A binder for this site on the phosphate ABC transporter substrate-binding protein of Sterolibacterium sp. faced a mixed surface. Nonpolar side chains on a helix and the following loop lay among arginines and glutamates, so covering the greasy parts also meant accommodating nearby charges.

Target sequence: MNNHHMKHFRARLALLALLGGLGLSGQVQAEEPIVLVATSRNVPLAQLTARQVADLFLGQSLGELKLRPIDSSDETLRERFYQRVAGLSANRARAVWARLVFATRQMPPLEMSPEEAAQQLLTTGDAITYLYRDRLPKGTKVLLVLP

Starting binder, a 76-residue minibinder: DDDIMDEIIRLLGLDDEDEREFRRLYKMYRRYKASGDDDNDDRDYYMYKLLQFLRTPAAKKGLPDFDDPIFKLLEQ

Predicted structure:
């Protein structure tokens, strides 16, 4: 009796958890846009890792490459970016920069709207930024895809 | 003190709304800086916001070396 009752109870709980998990996961995944890290088409790079992107946006050089990072004024986009490349909130990334400015006088990336950042990719030869996939202009180069 | 702020306002051509926000951000930065706490998240937040508030219009006006006036303001 106890074995049969416990087996039915476990099976029903697993089904409910599965249905609940699928519903929640499906809604979130279906509505979350992909973030792209992109640069100007003439930059001699094929790709960057998330760590290399994080280093660049947090004040480290990438050897010989002179890329100019641009931060987004879209806070939701910015949060997704820093969480994916560095495991930081946007405000935590700001705090890192506040300390670097005092220590080194190195300035953080300029903040621009997504539209202005996209124009920098098209009109300059050295910009790197992050944008939602549906906002990335043609004639740019994708260096990293952030799901 | 006020001389550096007035010079920045003039050089950037800040309108009345932007001047009020500039003064608010600077006032908040100075308040938390005066606390003397080396690990002050509020000071760091307002320093960053003030810095970026000024750098964006400087870049749009073609003043890419505007860092020195900003840094003098922050170090007061």
């Amino acid at each position: 009796m106890n074995n049969h009752h416990m087996k039915h109870f476990r099976a029903r709980l697993a089904l409910l958890a599965l249905l609940g998990g699928l519903g929640l996961s499906g809604q979130v995944q279906a509505e979350e846009p992909i973030v792209l890290v992109a640069t100007s088409r003439n930059v001699p790079l094929a790709q960057l890792t998330a760590r290399q992107v994080a280093d660049l946006f947090l004040g480290q050089s990438l050897g010989e490459l002179k890329l100019r990072p641009i931060d987004s004024s879209d806070e939701t986009l910015r949060e997704r970016f820093y969480q994916r490349v560095a495991g930081l909130s946007a405000n935590r990334a700001r705090a890192v920069w506040a300390r670097l400015v005092f220590a080194t006088r190195q300035m953080p990336p300029l903040e621009m709207s997504p539209e202005e950042a996209a124009q920098q990719l098209l009109t300059t030869g050295d910009a790197i930024t992050y944008l939602y996939r549906d906002r990335l202009p043609k004639g740019t180069k994708v260096l990293l895809v952030l799901p | 003190d006020d001389d550096i702020m007035d010079e920045i306002i003039r050089l950037l051509g800040l309108d009345d709304e932007d001047e009020r926000e500039f003064r608010r951000l600077y006032k908040m930065y100075r308040r938390y800086k005066a606390s003397g706490d080396d690990d002050n998240d509020d000071r760091d937040y307002y320093m960053y916001k003030l810095l970026q508030f000024l750098r964006t219009p400087a870049a749009k006006k073609g003043l890419p070396d505007f860092d020195d006036p900003i840094f003098k303001l922050l170090e007061q």

All structures and binding outcomes here were computed, not measured. Every change was made in the binder, whose third and fourth helices supplied most of the interface.

## Candidate 1

The changes were D to Q at position 44, F to Y at 71 and E to Q at 75. D44 and E75 had formed salt bridges with target R99 and R105, while F71 lay against target V101, R105 and M107. Predicted binding was weaker than for the starting design, which was retained. Both bridges disappeared, and Y71 and Q75 touched target F102 instead. Neutral amides probably made poorer partners for the arginines.

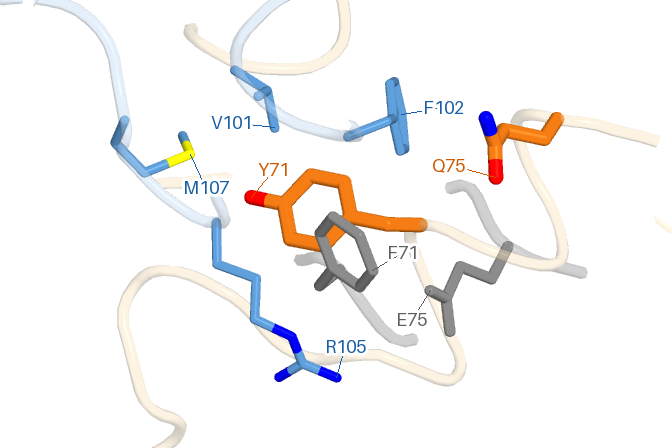
F to Y at 71 and E to Q at 75 near target V101, F102, R105 and M107, with old side chains gray, new ones orange and target residues blue. Dashes in these pictures mark polar contacts in a single prediction; the text goes by what most predictions agree on, which may be fewer bonds.

## Candidate 2

This candidate changed Y to H at position 45, which had grazed target N91, along with F to I at 71 and E to D at 75, both neighbors of target R105. On this prediction, binding would be about the same, so the starting design stayed. H45 made no steady contact, but I71 still met target R105 and M107, and D75 kept the salt bridge. Preserving nonpolar character and charge apparently sufficed.

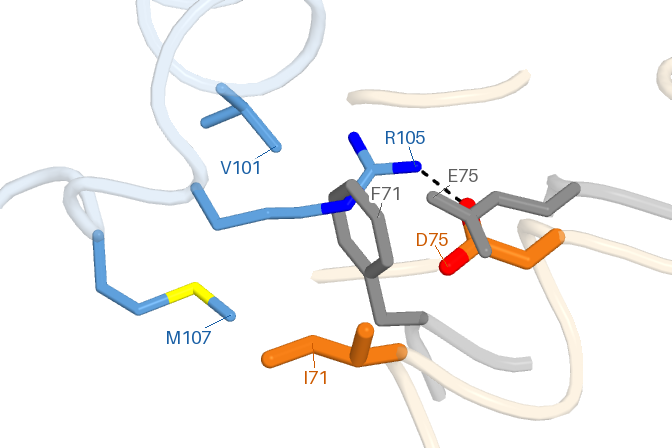
F to I at 71 and E to D at 75 beside target V101, R105 and M107.

## Candidate 3

Helix 3 received M to V at position 47, R to M at 55 and A to H at 59. M47 had touched target A98, V101 and F102. R55 had lain on target M107 and L110, hydrogen-bonding to the P108 backbone, and A59 barely reached L110.

The mutant was expected to bind more tightly and became the best design so far. V47 kept target A98 and F102, M55 covered M107, P108 and L110, and H59 reached L110 and M112. Binder I70 and L74 also gained contacts, with target M107 and F102 respectively. Fuller nonpolar coverage may have outweighed a lost salt bridge between binder K60 and target E116.

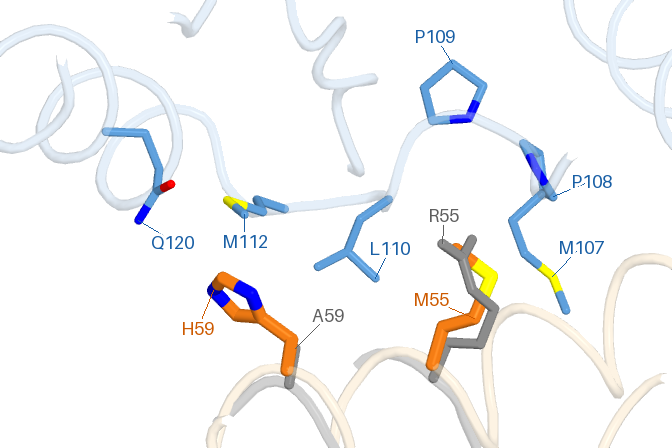
R to M at 55 and A to H at 59 along target M107, P108, P109, L110 and M112.

## Candidate 4

Next came Y to K at position 29, Y to H at 48 and L to A at 51. Y29 had touched target F102, and L51 target V101, M107 and P108. Y48 had nestled against target R94, W97 and P108 while hydrogen-bonding to R78 and E111. The predicted effect on affinity was severely detrimental, and the candidate was discarded. No reliable binding arrangement emerged, plausibly because so much packing surface went at once.

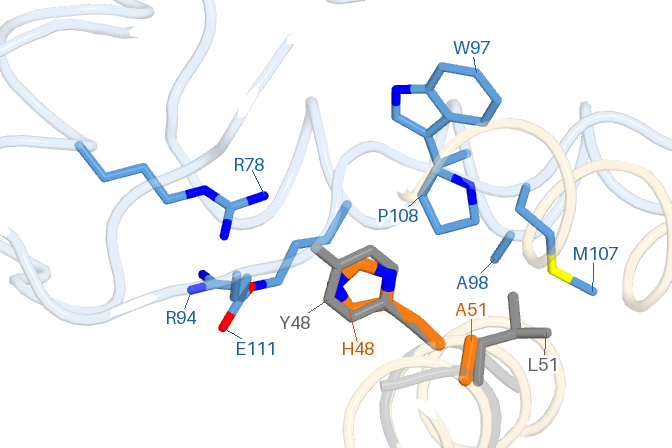
Y to H at 48 and L to A at 51, overlaid on the earlier pose near target R78, R94, W97, P108 and E111.

## Candidate 5

The changes were V to A at position 47, H to R at 59 and F to L at 71, whose neighbors had included target F102, M112 and M107 respectively. For modelled binding, the set was very harmful and was dropped. A47 scarcely reached target A98, and L71 kept only target R105. R59 hydrogen-bonded to target Q120 but approached the positive target R68. Thinner packing and repulsion could both have contributed.

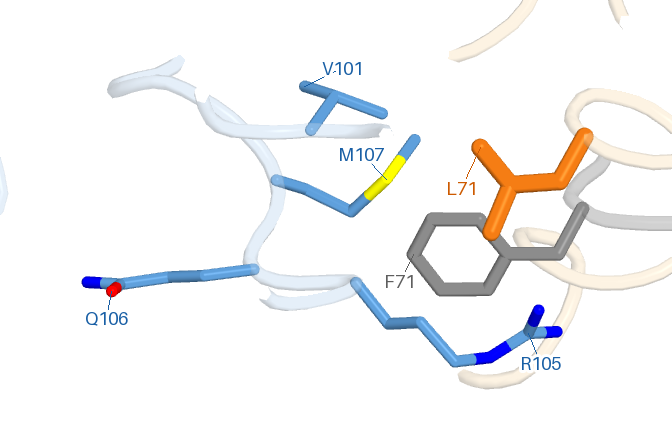
F to L at 71 beside target V101, R105, Q106 and M107.

## Candidate 6

This candidate changed D to A at position 38, Y to H at 48 and T to V at 56. D38 had made a backbone hydrogen bond to target R99, Y48 had bridged target R78 and E111, and T56 had brushed target L110 and E111. Predicted binding strength was far below the best design so far, which stood. The binder shifted, and none of the new residues held a steady contact. Histidine may have been too short to replace tyrosine.

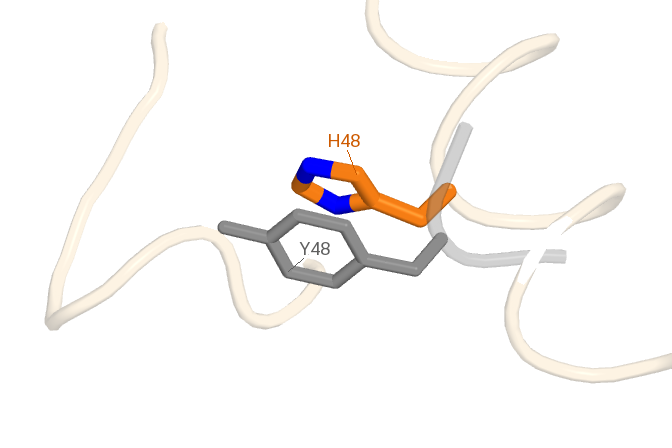
Y to H at 48, with the earlier binder overlaid on this candidate's pose.

## Candidate 7

Here the changes were D to Y at position 38, beside target R99, Y to D at 48 and Q to Y at 52. Y48 and Q52 had both contacted target E111, with Q52 hydrogen-bonding to the backbone there and at target P109. By this prediction, binding would be much weaker, so none was kept. The binder's placement was uncertain, but aspartate at 48 would have removed a ring and brought negative charge near target E111.

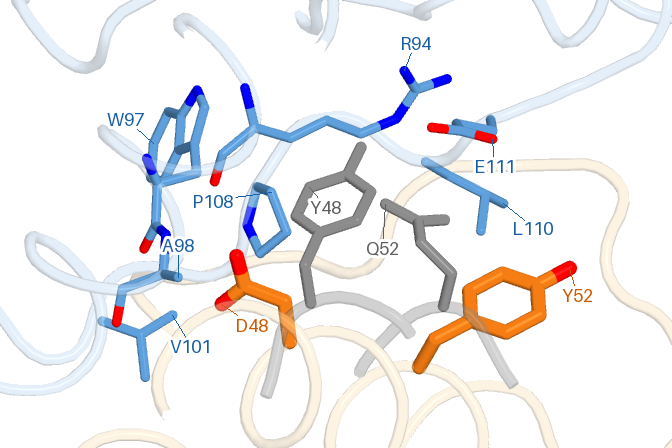
Y to D at 48 and Q to Y at 52, overlaid on the earlier pose near target R94, W97, P108 and E111.

## Candidate 8

The changes were D to A at position 39, Q to D at 52 and F to L at 71. D39 had only skimmed target R99, Q52 had bonded to the target loop's backbone, and F71 had covered target V101, R105 and M107. The mutant was expected to bind far less tightly and was set aside. The binder moved, although L71 kept all three neighbors. D52 lost the backbone bonds and sat near target E111, suggesting repulsion between acids.

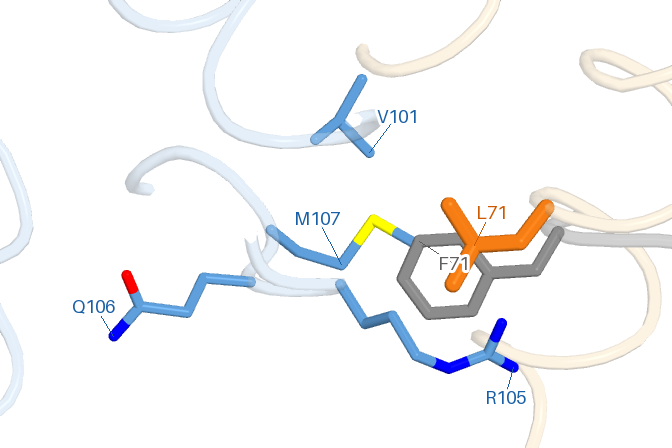
F to L at 71 with target V101, R105, Q106 and M107.

## Candidate 9

This candidate combined D to N at position 38, D to K at 67 and L to T at 74, which had contacted target R99, M107 and F102 respectively. The computed effect on affinity was strongly unfavorable, and nothing was carried forward. No dependable pose was found. Losing two acids near an arginine-rich surface, or shrinking the leucine, might have been responsible.

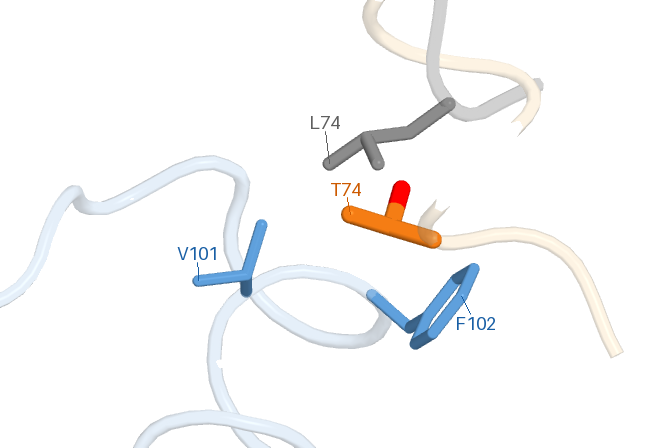
L to T at 74 near target V101 and F102.

## Candidate 10

The changes were D to N at position 39, at the fringe of target R99, plus D to Q at 67 and F to W at 71, both against target M107. For predicted binding, they were essentially inconsequential and were not adopted. Q67 kept its contact, and W71 added target F102, while binder D38 lost its bond to target R99. There appeared to be room for a larger ring, without net benefit in this combination.

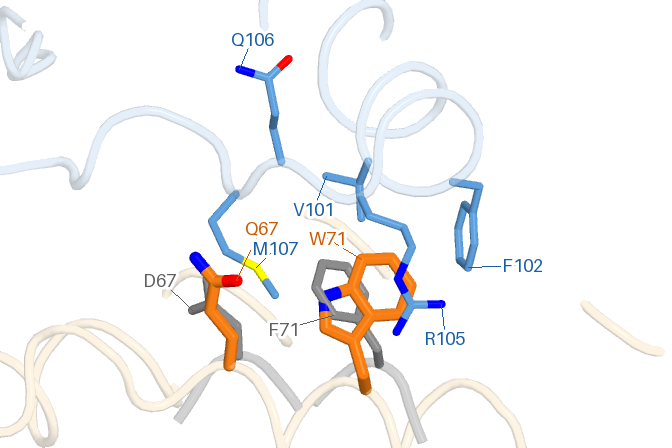
F to W at 71 and D to Q at 67 beside target V101, F102, R105 and M107.

## Candidate 11

Helix 3 received D to K at position 44, Y to K at 48 and M to Q at 55. The old residues had engaged target R99, the cluster around W97, and the M107 loop respectively. Modelled binding strength fell far below the best design so far, which remained. The binder adopted a different pose, with neither lysine in steady contact. Nearby target arginines probably disfavored the added positive charges.

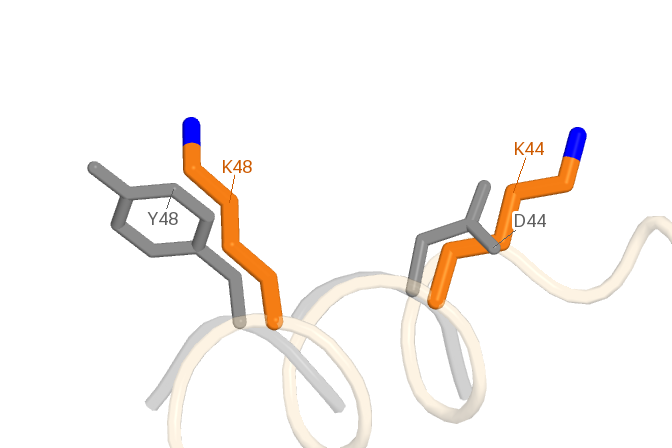
Y to K at 48 and D to K at 44, with the earlier binder overlaid on this candidate's pose.

## Candidate 12

The changes were D to N at position 38, H to N at 59 and L to A at 74. D38 had bonded to target R99, H59 had rested on target L110 and M112, and L74 on target F102. On this prediction, binding would weaken greatly, so the candidate was dropped. No trustworthy complex emerged. The smaller side chains at 59 and 74 may have uncovered nonpolar surface.

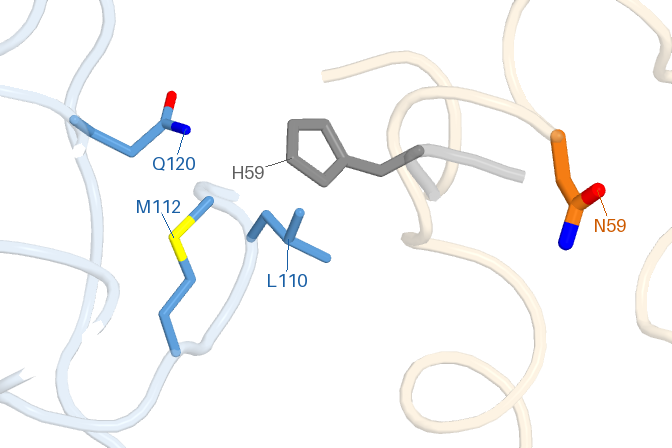
H to N at 59, overlaid on the earlier pose near target L110, M112 and Q120.

## Candidate 13

This candidate changed F to L at position 22, R to F at 43 and D to E at 68. F22 and D68 had lacked steady target contacts, while R43 sat near the likewise positive target R99.

The mutant was expected to bind more tightly and became the best design so far. F43 packed against target F102, E68 formed a salt bridge with target R105, and L22 stayed out of the interface. Trading repulsion for aromatic packing and lengthening an acid were both plausible contributors.

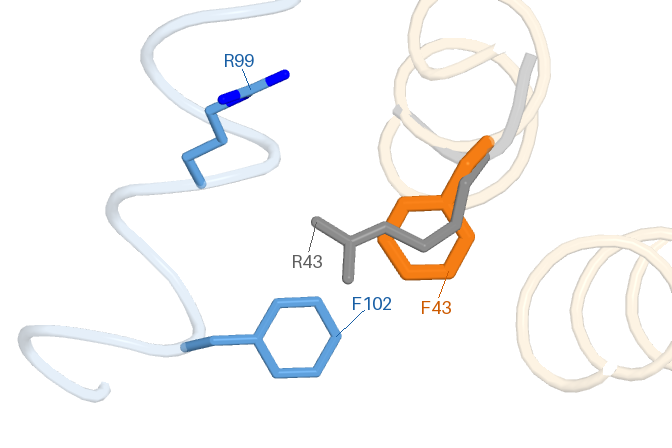
R to F at 43 beside target R99 and F102.

## Candidate 14

Next came Y to H at position 48, L to F at 51 and L to V at 74. Y48 and L51 had shared target P108, and L74 had touched target F102. The predicted effect on affinity was highly detrimental, and the changes were discarded. The binder could not be placed with confidence. Besides the loss of tyrosine, a bulky ring at 51 may have crowded the interface.

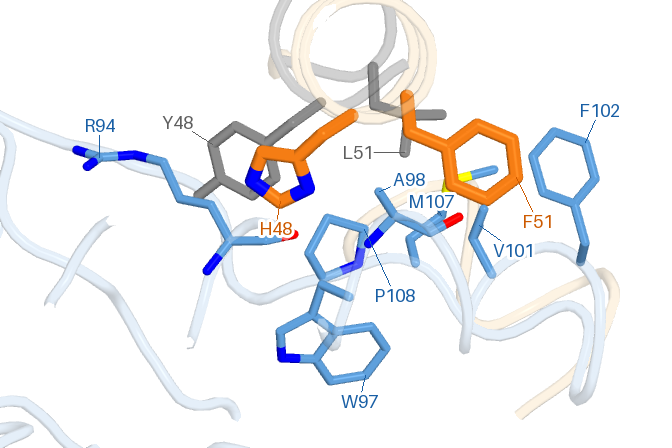
Y to H at 48 and L to F at 51, overlaid on the earlier pose near target W97, V101, M107 and P108.

## Candidate 15

Each change added or removed one carbon: D to E at position 44, V to I at 47 and E to D at 68. D44 and E68 had paired with target R99 and R105, and V47 had touched target A98 and F102. For computed binding, the set was very harmful and was not kept. E44 and I47 retained their partners, but the binder shifted, D68 lost the salt bridge and binder F43 left target F102. Side-chain length seemed to matter even with charge preserved.

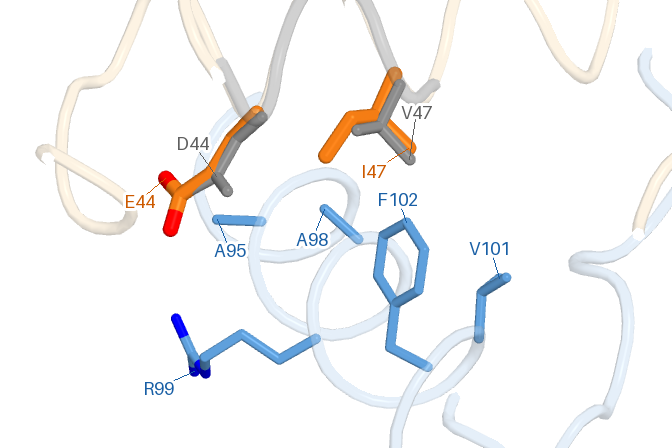
D to E at 44 and V to I at 47 near target A95, A98, R99 and F102.

## Candidate 16

Helix 4 received E to M at position 68, I to S at 70 and E to Q at 75. Both glutamates had paired with target R105, and I70 had touched target M107. Predicted binding was far weaker than for the best design so far, which stood. No convincing pose emerged, perhaps because both salt bridges and a nonpolar contact were removed together.

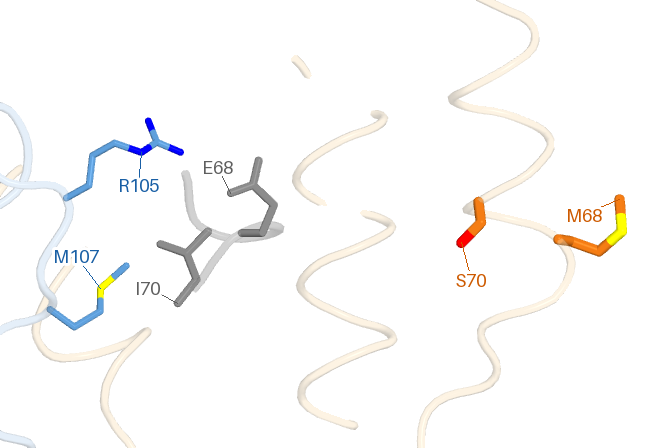
I to S at 70 and E to M at 68, overlaid on the earlier pose near target R105 and M107.

## Candidate 17

The changes were D to S at position 44, H to F at 59 and F to P at 71, whose partners had included target R99, M112 and V101 respectively. By this prediction, binding would be much weaker, and the candidate was rejected. F59 kept target L110 and M112, but S44 lost the salt bridge, which binder D39 took up. P71 lost target V101, and proline may also have distorted helix 4.

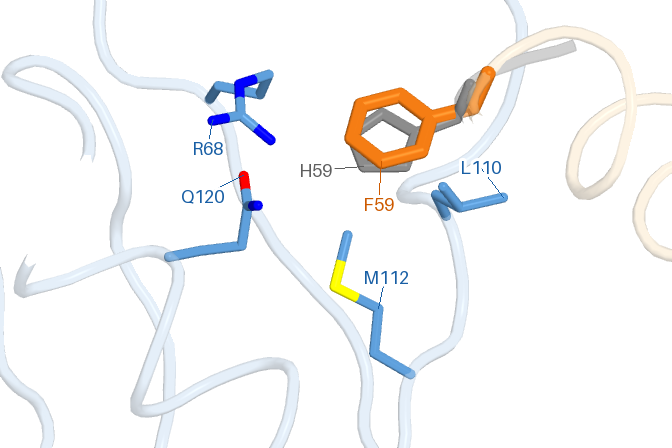
H to F at 59 beside target R68, L110, M112 and Q120.

## What the predictions favored

The best design overall was candidate 13, which also carried the changes from candidate 3. It had a confidently modelled interface and was predicted to bind far better than the start.

Final sequence: DDDIMDEIIRLLGLDDEDERELRRLYKMYRRYKASGDDDNDDFDYYVYKLLQFLMTPAHKKGLPDFDEPIFKLLEQ

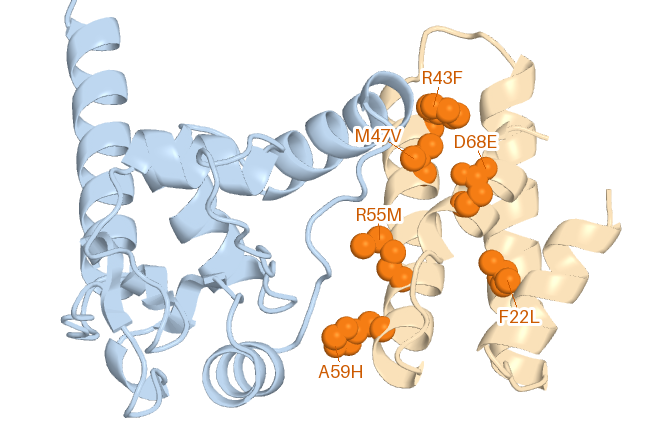
The final complex, with the target pale blue, the binder pale orange and side chains differing from the start shown as orange spheres.

Because changes always came in threes, preferences at single positions remained inferences. The predictions favored continuous nonpolar coverage: binder Y29, F43, V47 and L74 around target F102, and binder L51, M55, I70 and F71 around target M107, with H59 extending to target L110 and M112. Position 71 accepted isoleucine or tryptophan, although both candidates with leucine there fared badly, so greasiness alone was no guarantee.

The favored polar groups were a tyrosine at 48 reaching target R78 and E111, a neutral glutamine at 52 bonding to the loop backbone, aspartate at 44 facing target R99, and acids at 68 and 75 facing target R105, with the longer glutamate at 68. The predictions argued against replacing Y48, shrinking L74, removing those acids, or placing like charges beside the target's arginines or its E111.